# Editing a nanobody against a FAS1 domain-containing protein

The starting design was a 114-residue nanobody (VHH) set against a largely helical face of a FAS1 domain-containing protein from Desulfuromonadales. All structures and binding outcomes here were computed, and none was measured in an assay.

Target sequence: MSDIMETIAADDSLKILAKVIEVVGFSERLKGPGPFTFFAPNEEAFSKRNMDELLKDIDKLKTKLEYHLVSGSNLQATLDVRTIDSLITECGKSLSVYLDENEIMIDNAHIVQGDIECSNGVIHIVDNVFIPAHSGWYETTA

Starting nanobody: DVQLQESGGGLVQAGGSLRLSCAASGSLDNFLIVGWWRQAPGKEREFVARIYIDGSTKLADSVKGRFTISIDSAENTLALQMNRLKPEDTAVYYCFAKGLNEYWGQGTQVTVSS

Structure prediction before any mutation:
């Protein structure tokens, strides 16, 4: 069974993510013992972002990837919003979990393919990049 | 450690064309941004064109419609096609690649005679 990094590297919908992980040196963390839950932004997620703004501060790009990682838990995609309303991430900030029109939202994203099992955790593919919460962070770039 | 080497510079008359190439010792696909900057005598280095990790491009307003940036992944080279050159395009042109670190080429001189 492949670990999280091997699984990301083999998925054609996650090509941009895989490159970003390697460039910023995040790959060794994702090969760690876990258990991890990783929310993996797909190609559509990156297409919603302005590359100038996303890549403006490379040092903070690793922190943004950590905002997609929950350590110590192997969470299923069917998160029970009656009992879970936030997830503490590797960067120390929380992701909001809530219902919007009967769909589970994690921060600004939907899970498009969940419960991808790995040797050290689980991957949920999401359709947006998580940004640390500030006013206006839910805007879509085009 | 990545090394970048430009080629294709030279002297050209106004209205002419040149194609610059940049060879890299490491894969260009491993950078967040690759591109071209230029520096004219007595001026600060200025942005010309870039390609982002998602394949999208950006060009400076002064070169839009005249310059085209591309990557040849098979040859691992970054190219800048420069058409309808003007004397104002005279500069040293630098190849640039950015990941965690920034890498610059040595530069290639482009001179456009009036």
């Amino acid at each position: 069974m492949s670990d999280i990094m091997e699984t990301i590297a083999a998925d054609d919908s996650l090509k941009i993510l895989a490159k970003v992980i390697e460039v910023v040196g995040f790959s060794e963390r994702l090969k760690g013992p876990g258990p991890f839950t990783f929310f993996a932004p797909n190609e559509e997620a990156f297409s919603k972002r302005n590359m100038d703004e996303l890549l403006k501060d490379i040092d903070k790009l690793k922190t943004k990837l950590e905002y997609h990682l929950v350590s110590g838990s192997n969470l299923q995609a069917t998160l029970d919003v009656r009992t879970i309303d936030s997830l503490i991430t590797e960067c120390g900030k929380s992701l909001s979990v809530y219902l919007d029109e009967n769909e589970i939202m994690i921060d600004n994203a939907h899970i498009v393919q969940g419960d991808i099992e790995c040797s050290n955790g689980v991957i949920h593919i999401v359709d947006n990049v998580f940004i640390p919460a500030h006013s206006g962070w839910y805007e879509t770039t085009a | 450690d990545v090394q970048l080497q430009e080629s294709g510079g030279g002297l050209v008359q106004a209205g002419g064309s040149l194609r610059l190439s940049c060879a890299a010792s490491g894969s260009l696909d491993n950078f967040l941004i690759v591109g071209w900057w230029r520096q004219a005598p007595g001026k600060e280095r200025e942005f010309v064109a870039r390609i982002y990790i998602d394949g999208s491009t950006k060009l400076a307003d002064s070169v839009k419609g005249r310059f085209t940036i591309s990557i040849d992944s098979a040859e691992n080279t970054l190219a800048l096609q420069m058409n309808r050159l003007k004397p104002e395009d005279t500069a040293v042109y630098y190849c640039f690649a950015k990941g965690l670190n920034e890498y610059w080429g040595q530069g290639t001189q482009v001179t456009v005679s009036s």

Residues are numbered sequentially along each chain, not by an antibody scheme. In the nanobody's CDR1, Leu32 lay against target Val20, Val23, Leu55, Ile58 and Leu61, and Ile33 against target Leu55. In CDR2, Arg50, Tyr52 and Lys58 converged on target Asp52, while Ile53 and Asp54 covered target Ile16, Lys19, Val20 and Met51. In CDR3, Lys98 met target Ile58, and Leu100 met target Val23 and Val24.

Each round edited the best design so far, called the reference, and was compared with it.

## Round 1

There was reason to expect that changing isoleucine 53 to valine strengthened binding. The shorter CDR2 side chain kept target Lys19 but released target Val20, while nanobody Ile33 gained contact with target Ile58. Trimming a methylene may have let the neighbouring loops settle better. This variant became the reference.

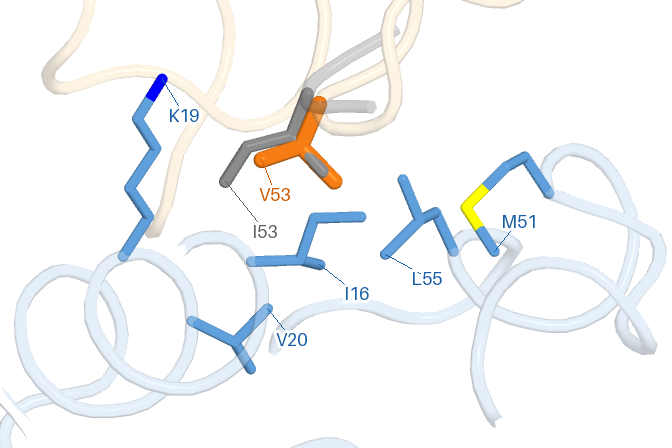
Isoleucine 53 to valine near target Ile16, Lys19 and Val20, with the old side chain gray, the new one orange and target residues blue. Each close-up shows one of several predicted models, with close polar atoms joined by dashes; the text follows the consensus of the predictions, so the two can differ.

## Round 2

For aspartate 54 to tyrosine, expected binding was far weaker than the reference's. The CDR2 aspartate had rested against target Ile16 and Met51, and the variant could not be placed reliably. An aromatic ring may have been too large there. The edit was dropped.

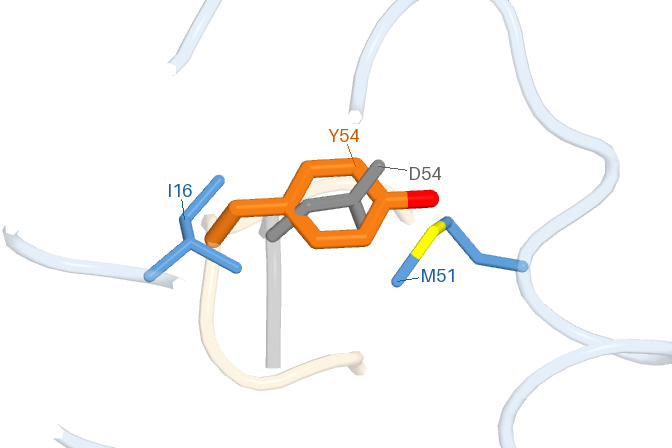
Aspartate 54 to tyrosine beside target Ile16 and Met51.

## Round 3

Changing tyrosine 52 to leucine, valine 53 to tryptophan, lysine 98 to phenylalanine and leucine 100 to valine likely diminished binding greatly, according to the model. No dependable pose emerged. The set removed the hydroxyl that could hydrogen-bond to target Asp52 and put rings at positions facing target Lys19 and Ile58, but no single edit could be blamed. None was kept.

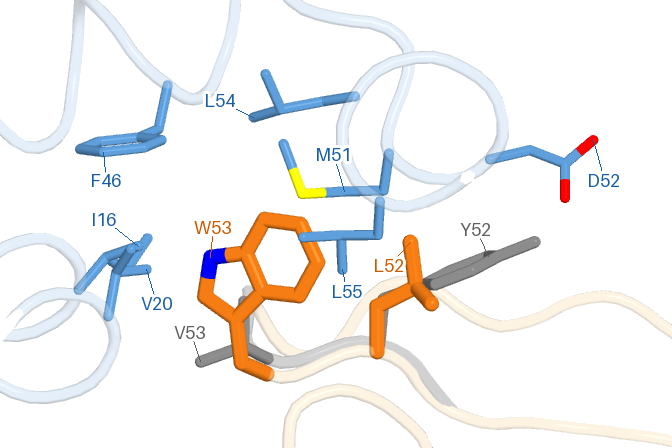
Valine 53 to tryptophan and tyrosine 52 to leucine, overlaid on the earlier pose near target Val20, Met51, Asp52 and Leu55.

## Round 4

With leucine 100 changed to glycine, predicted affinity fell sharply. The CDR3 leucine had leaned on target Val24, whereas glycine only grazed target Val23, and nanobody Leu32 and Ile33 both lost target Ile58. Removing the side chain probably left this edge uncovered and the loop more flexible. Leucine stayed.

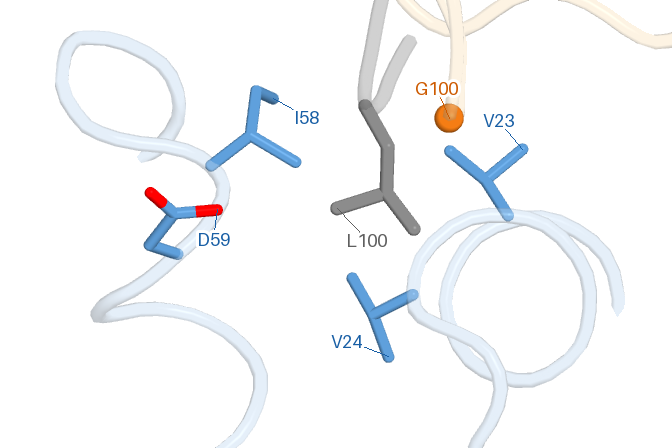
Leucine 100 to glycine near target Val23, Val24 and Ile58.

## Round 5

Under leucine 32 to tyrosine, isoleucine 33 to methionine, tyrosine 52 to glycine and aspartate 54 to proline, the modelled interaction was strongly disfavoured. The binding position became uncertain. The set altered both the CDR1 contacts around target Leu55 and the CDR2 contacts around target Met51, so the causes were inseparable. It was discarded.

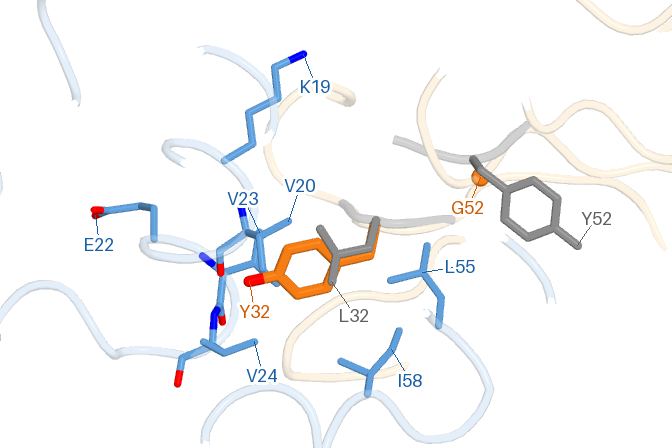
Leucine 32 to tyrosine and tyrosine 52 to glycine, overlaid on the earlier pose near target Val20, Val23 and Leu55.

## Round 6

Together, tyrosine 52 to leucine, valine 53 to isoleucine, lysine 58 to asparagine and lysine 98 to arginine were expected to weaken binding. Nanobody Leu52 retained target Met51 and Leu55, but neither it nor Asn58 kept a polar bond to target Asp52. Nanobody Ile53 regained target Val20, Arg98 hydrogen-bonded to the backbone of target Leu55, and Ile33 lost target Ile58. The losses may have outweighed the gains, and the reference stood.

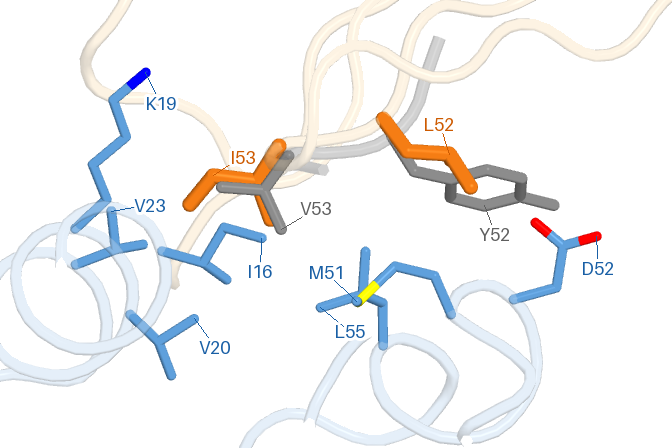
Valine 53 to isoleucine and tyrosine 52 to leucine near target Lys19, Val20, Met51 and Asp52.

## Round 7

For aspartate 54 to leucine, we expected binding far below the reference's. No credible pose was found, although leucine might seem suited to target Ile16 and Met51. As with tyrosine, the extra bulk or the lost carboxylate may have mattered. Aspartate remained.

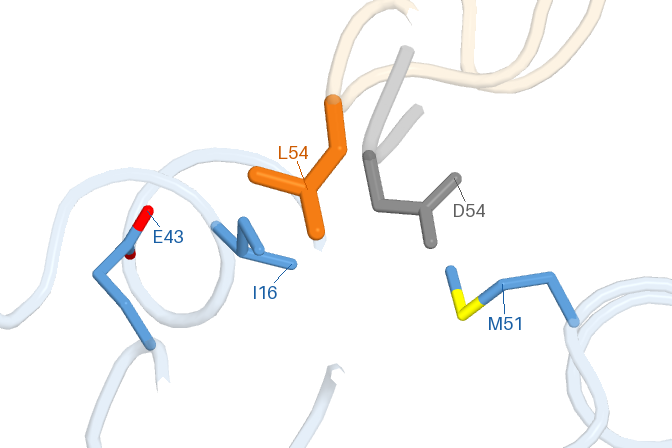
Aspartate 54 to leucine near target Ile16, Glu43 and Met51.

## Round 8

The model indicated that leucine 100 to arginine likely enhanced binding. The arginine traded contact with target Val24 for a hydrogen bond to the backbone of target Val23, and nanobody Lys98 gained one to the backbone of target Lys56. Nanobody Leu32 and Ile33 lost target Ile58, as they had with glycine, so that loss alone seemed not to decide the outcome. A long side chain with a polar tip apparently suited this helix end. The variant became the reference.

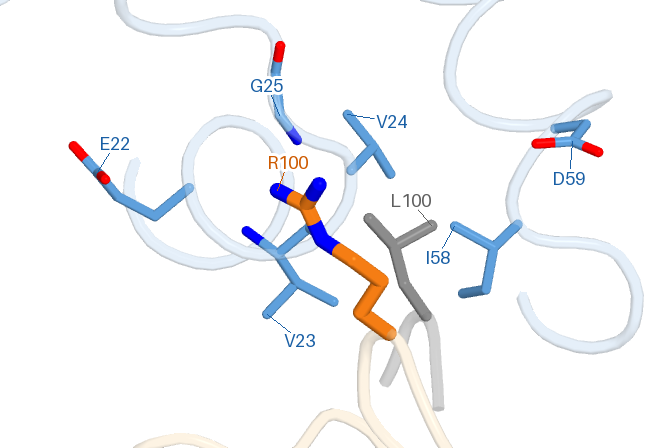
Leucine 100 to arginine near target Val23, Val24 and Gly25.

## Round 9

When asparagine 30 to glycine, leucine 32 to arginine, valine 53 to serine and serine 56 to asparagine were introduced, computed affinity dropped steeply. The model gave no trustworthy placement. Nanobody Asn30 and Ser56 had only brushed the target, so a charge facing target Val20, Val23 and Leu55 was a plausible but unisolated cause. The edits were set aside.

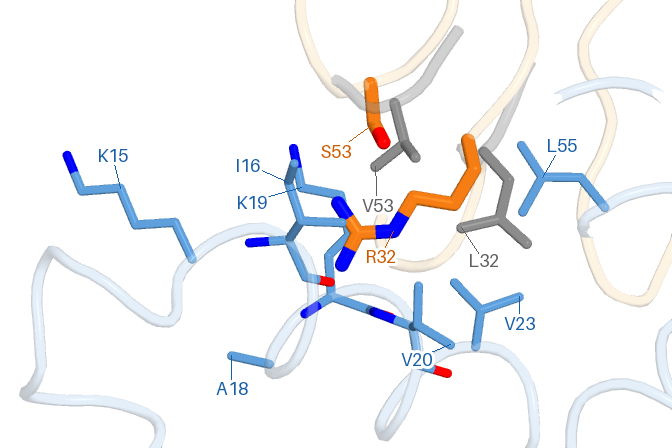
Leucine 32 to arginine and valine 53 to serine, overlaid on the earlier pose near target Lys19, Val20, Val23 and Leu55.

## Round 10

Under lysine 58 to asparagine, the interaction was predicted to be disfavoured. The CDR2 lysine had formed a salt bridge with target Asp52, which the shorter, neutral amide scarcely reached. The lost charge pairing may have contributed in this background. Lysine was retained.

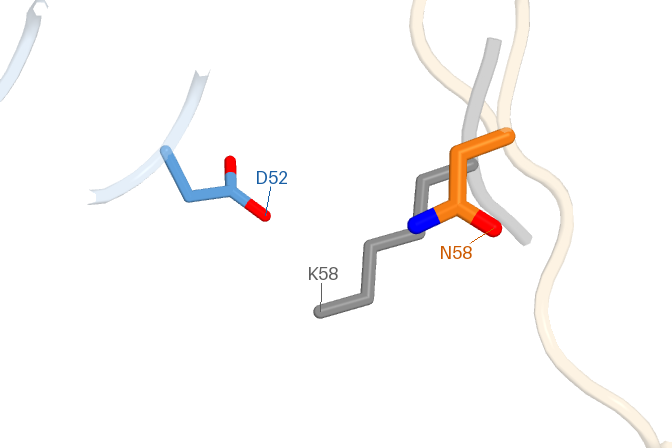
Lysine 58 to asparagine beside target Asp52.

## Round 11

There was reason to expect that arginine 50 to lysine, glycine 55 to aspartate, lysine 98 to arginine and glutamate 102 to aspartate together made binding stronger. Nanobody Lys50 preserved the salt bridge to target Asp52, while positions 55 and 102 made no lasting target contact before or after. Nanobody Arg98 gave up target Ile58 but hydrogen-bonded to the backbone of target Leu55 as well as Lys56. A guanidinium group suits such neighbouring carbonyls, although its contribution was not isolated. All four edits entered the reference.

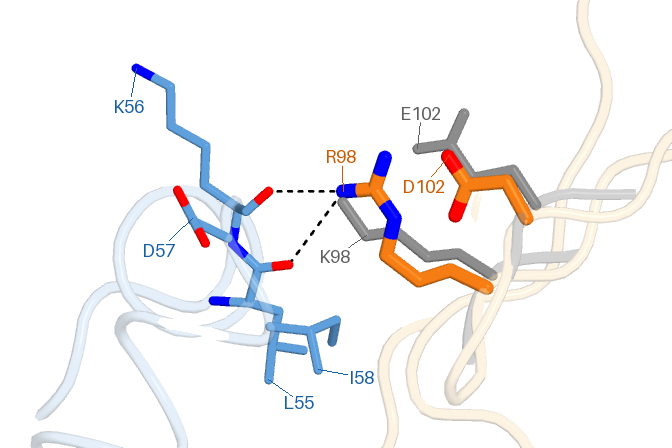
Lysine 98 to arginine and glutamate 102 to aspartate, shown with target Leu55, Lys56, Asp57 and Ile58.

## Round 12

For lysine 58 to alanine, expected binding was on par with the reference's. Alanine lost the salt bridge to target Asp52 and made no stable contact in its place. That bridge thus seemed dispensable here, perhaps because nanobody Lys50 also paired with the aspartate. The contacts did not explain why asparagine had fared worse, though the backgrounds differed. The reference was unchanged.

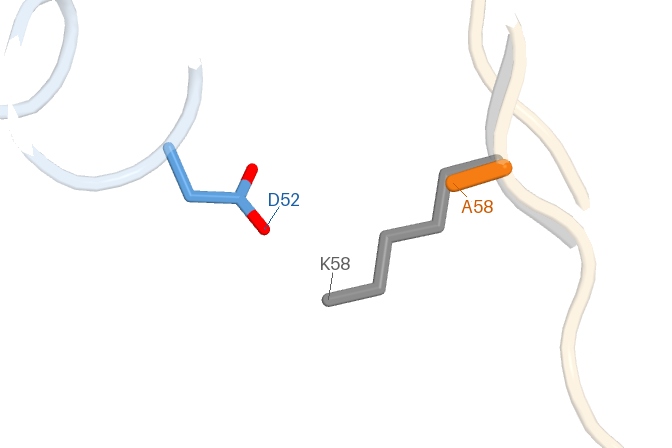
Lysine 58 to alanine beside target Asp52.

## Round 13

By the model's account, arginine 98 to leucine likely diminished binding greatly. Leucine rested on target Ile58, but its side chain could not hydrogen-bond to the backbone of target Leu55 and Lys56. A new backbone hydrogen bond from nanobody Asp29 to target Lys19 did not compensate. This suggested that position 98 needed a donor, and arginine stayed.

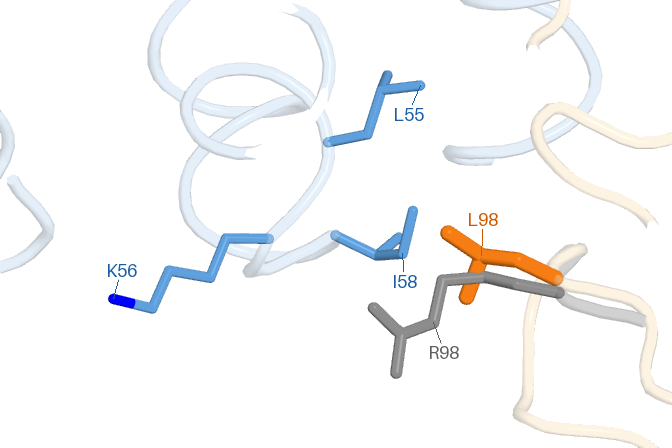
Arginine 98 to leucine near target Leu55, Lys56 and Ile58.

## Round 14

With leucine 32 changed to phenylalanine, predicted affinity fell markedly. The CDR1 leucine had nestled among target Val20, Val23 and Leu55, and the variant had no reliable pose. Since both side chains are nonpolar, size or shape was the likely obstacle. The edit was dropped.

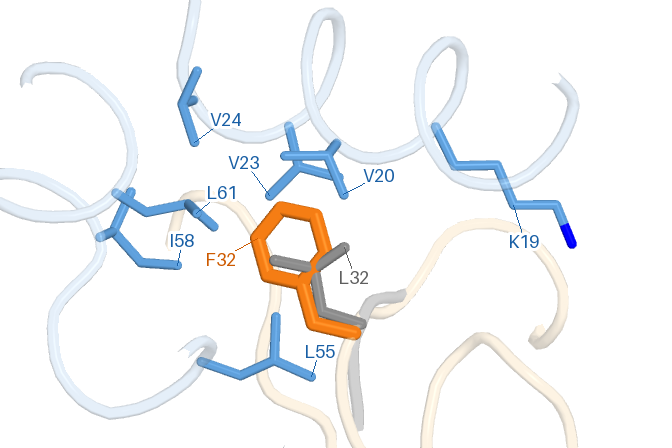
Leucine 32 to phenylalanine, overlaid on the earlier pose among target Val20, Val23 and Leu55.

## Round 15

Under aspartate 54 to threonine, arginine 98 to tyrosine, glycine 99 to isoleucine and arginine 100 to valine, the computed interaction was heavily disfavoured. No convincing pose remained. In the reference, nanobody Gly99 and Arg100 had only skimmed the target near Val23. Replacing Asp54 or Arg98 alone had already proved costly, but blame could not be divided here. The set was not kept.

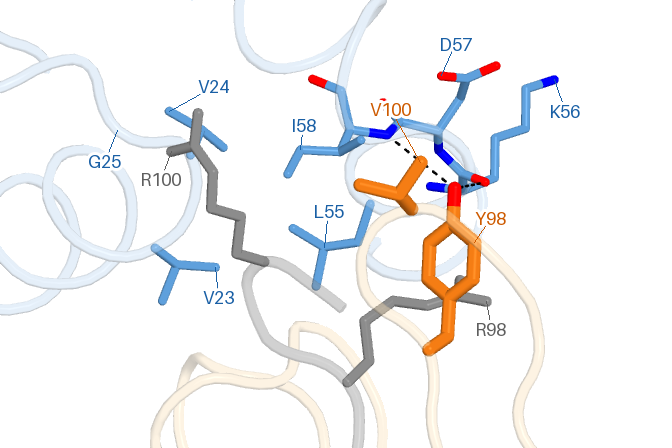
Arginine 98 to tyrosine and arginine 100 to valine near target Val23, Val24, Leu55 and Lys56.

## The final design

The best design was that of round 11, which also carried Val53 from round 1 and Arg100 from round 8. It was predicted to bind far better than the start, with moderate confidence in the modelled interface.

Final nanobody: DVQLQESGGGLVQAGGSLRLSCAASGSLDNFLIVGWWRQAPGKEREFVAKIYVDDSTKLADSVKGRFTISIDSAENTLALQMNRLKPEDTAVYYCFARGRNDYWGQGTQVTVSS

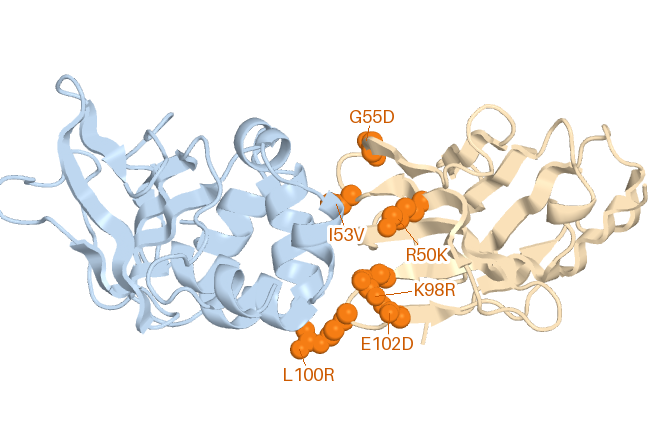
The final complex, with the target pale blue, the nanobody pale orange and side chains differing from the start as orange spheres.

## What the target wants from a binder

The predictions favoured aliphatic nanobody residues on the target's hydrophobic patch: Leu32 against target Val20, Val23 and Leu55, Ile33 against target Leu55, and a compact Val53 by target Ile16 and Lys19. They favoured keeping nanobody Asp54 beside target Ile16 and Met51.

The preferred designs met target Asp52 with a positive charge at nanobody position 50 and a hydrogen bond from Tyr52, though neither was tested alone. Nanobody position 58 accepted lysine or alanine, while asparagine fared worse.

In CDR3, the predictions favoured a long donor at position 98, with arginine reaching the backbone of target Leu55 and Lys56. They also preferred arginine at position 100, although its hydrogen bond did not persist in the final model. The clearest things to avoid were phenylalanine at nanobody position 32, bulky hydrophobic residues at 54, leucine at 98 and glycine at 100.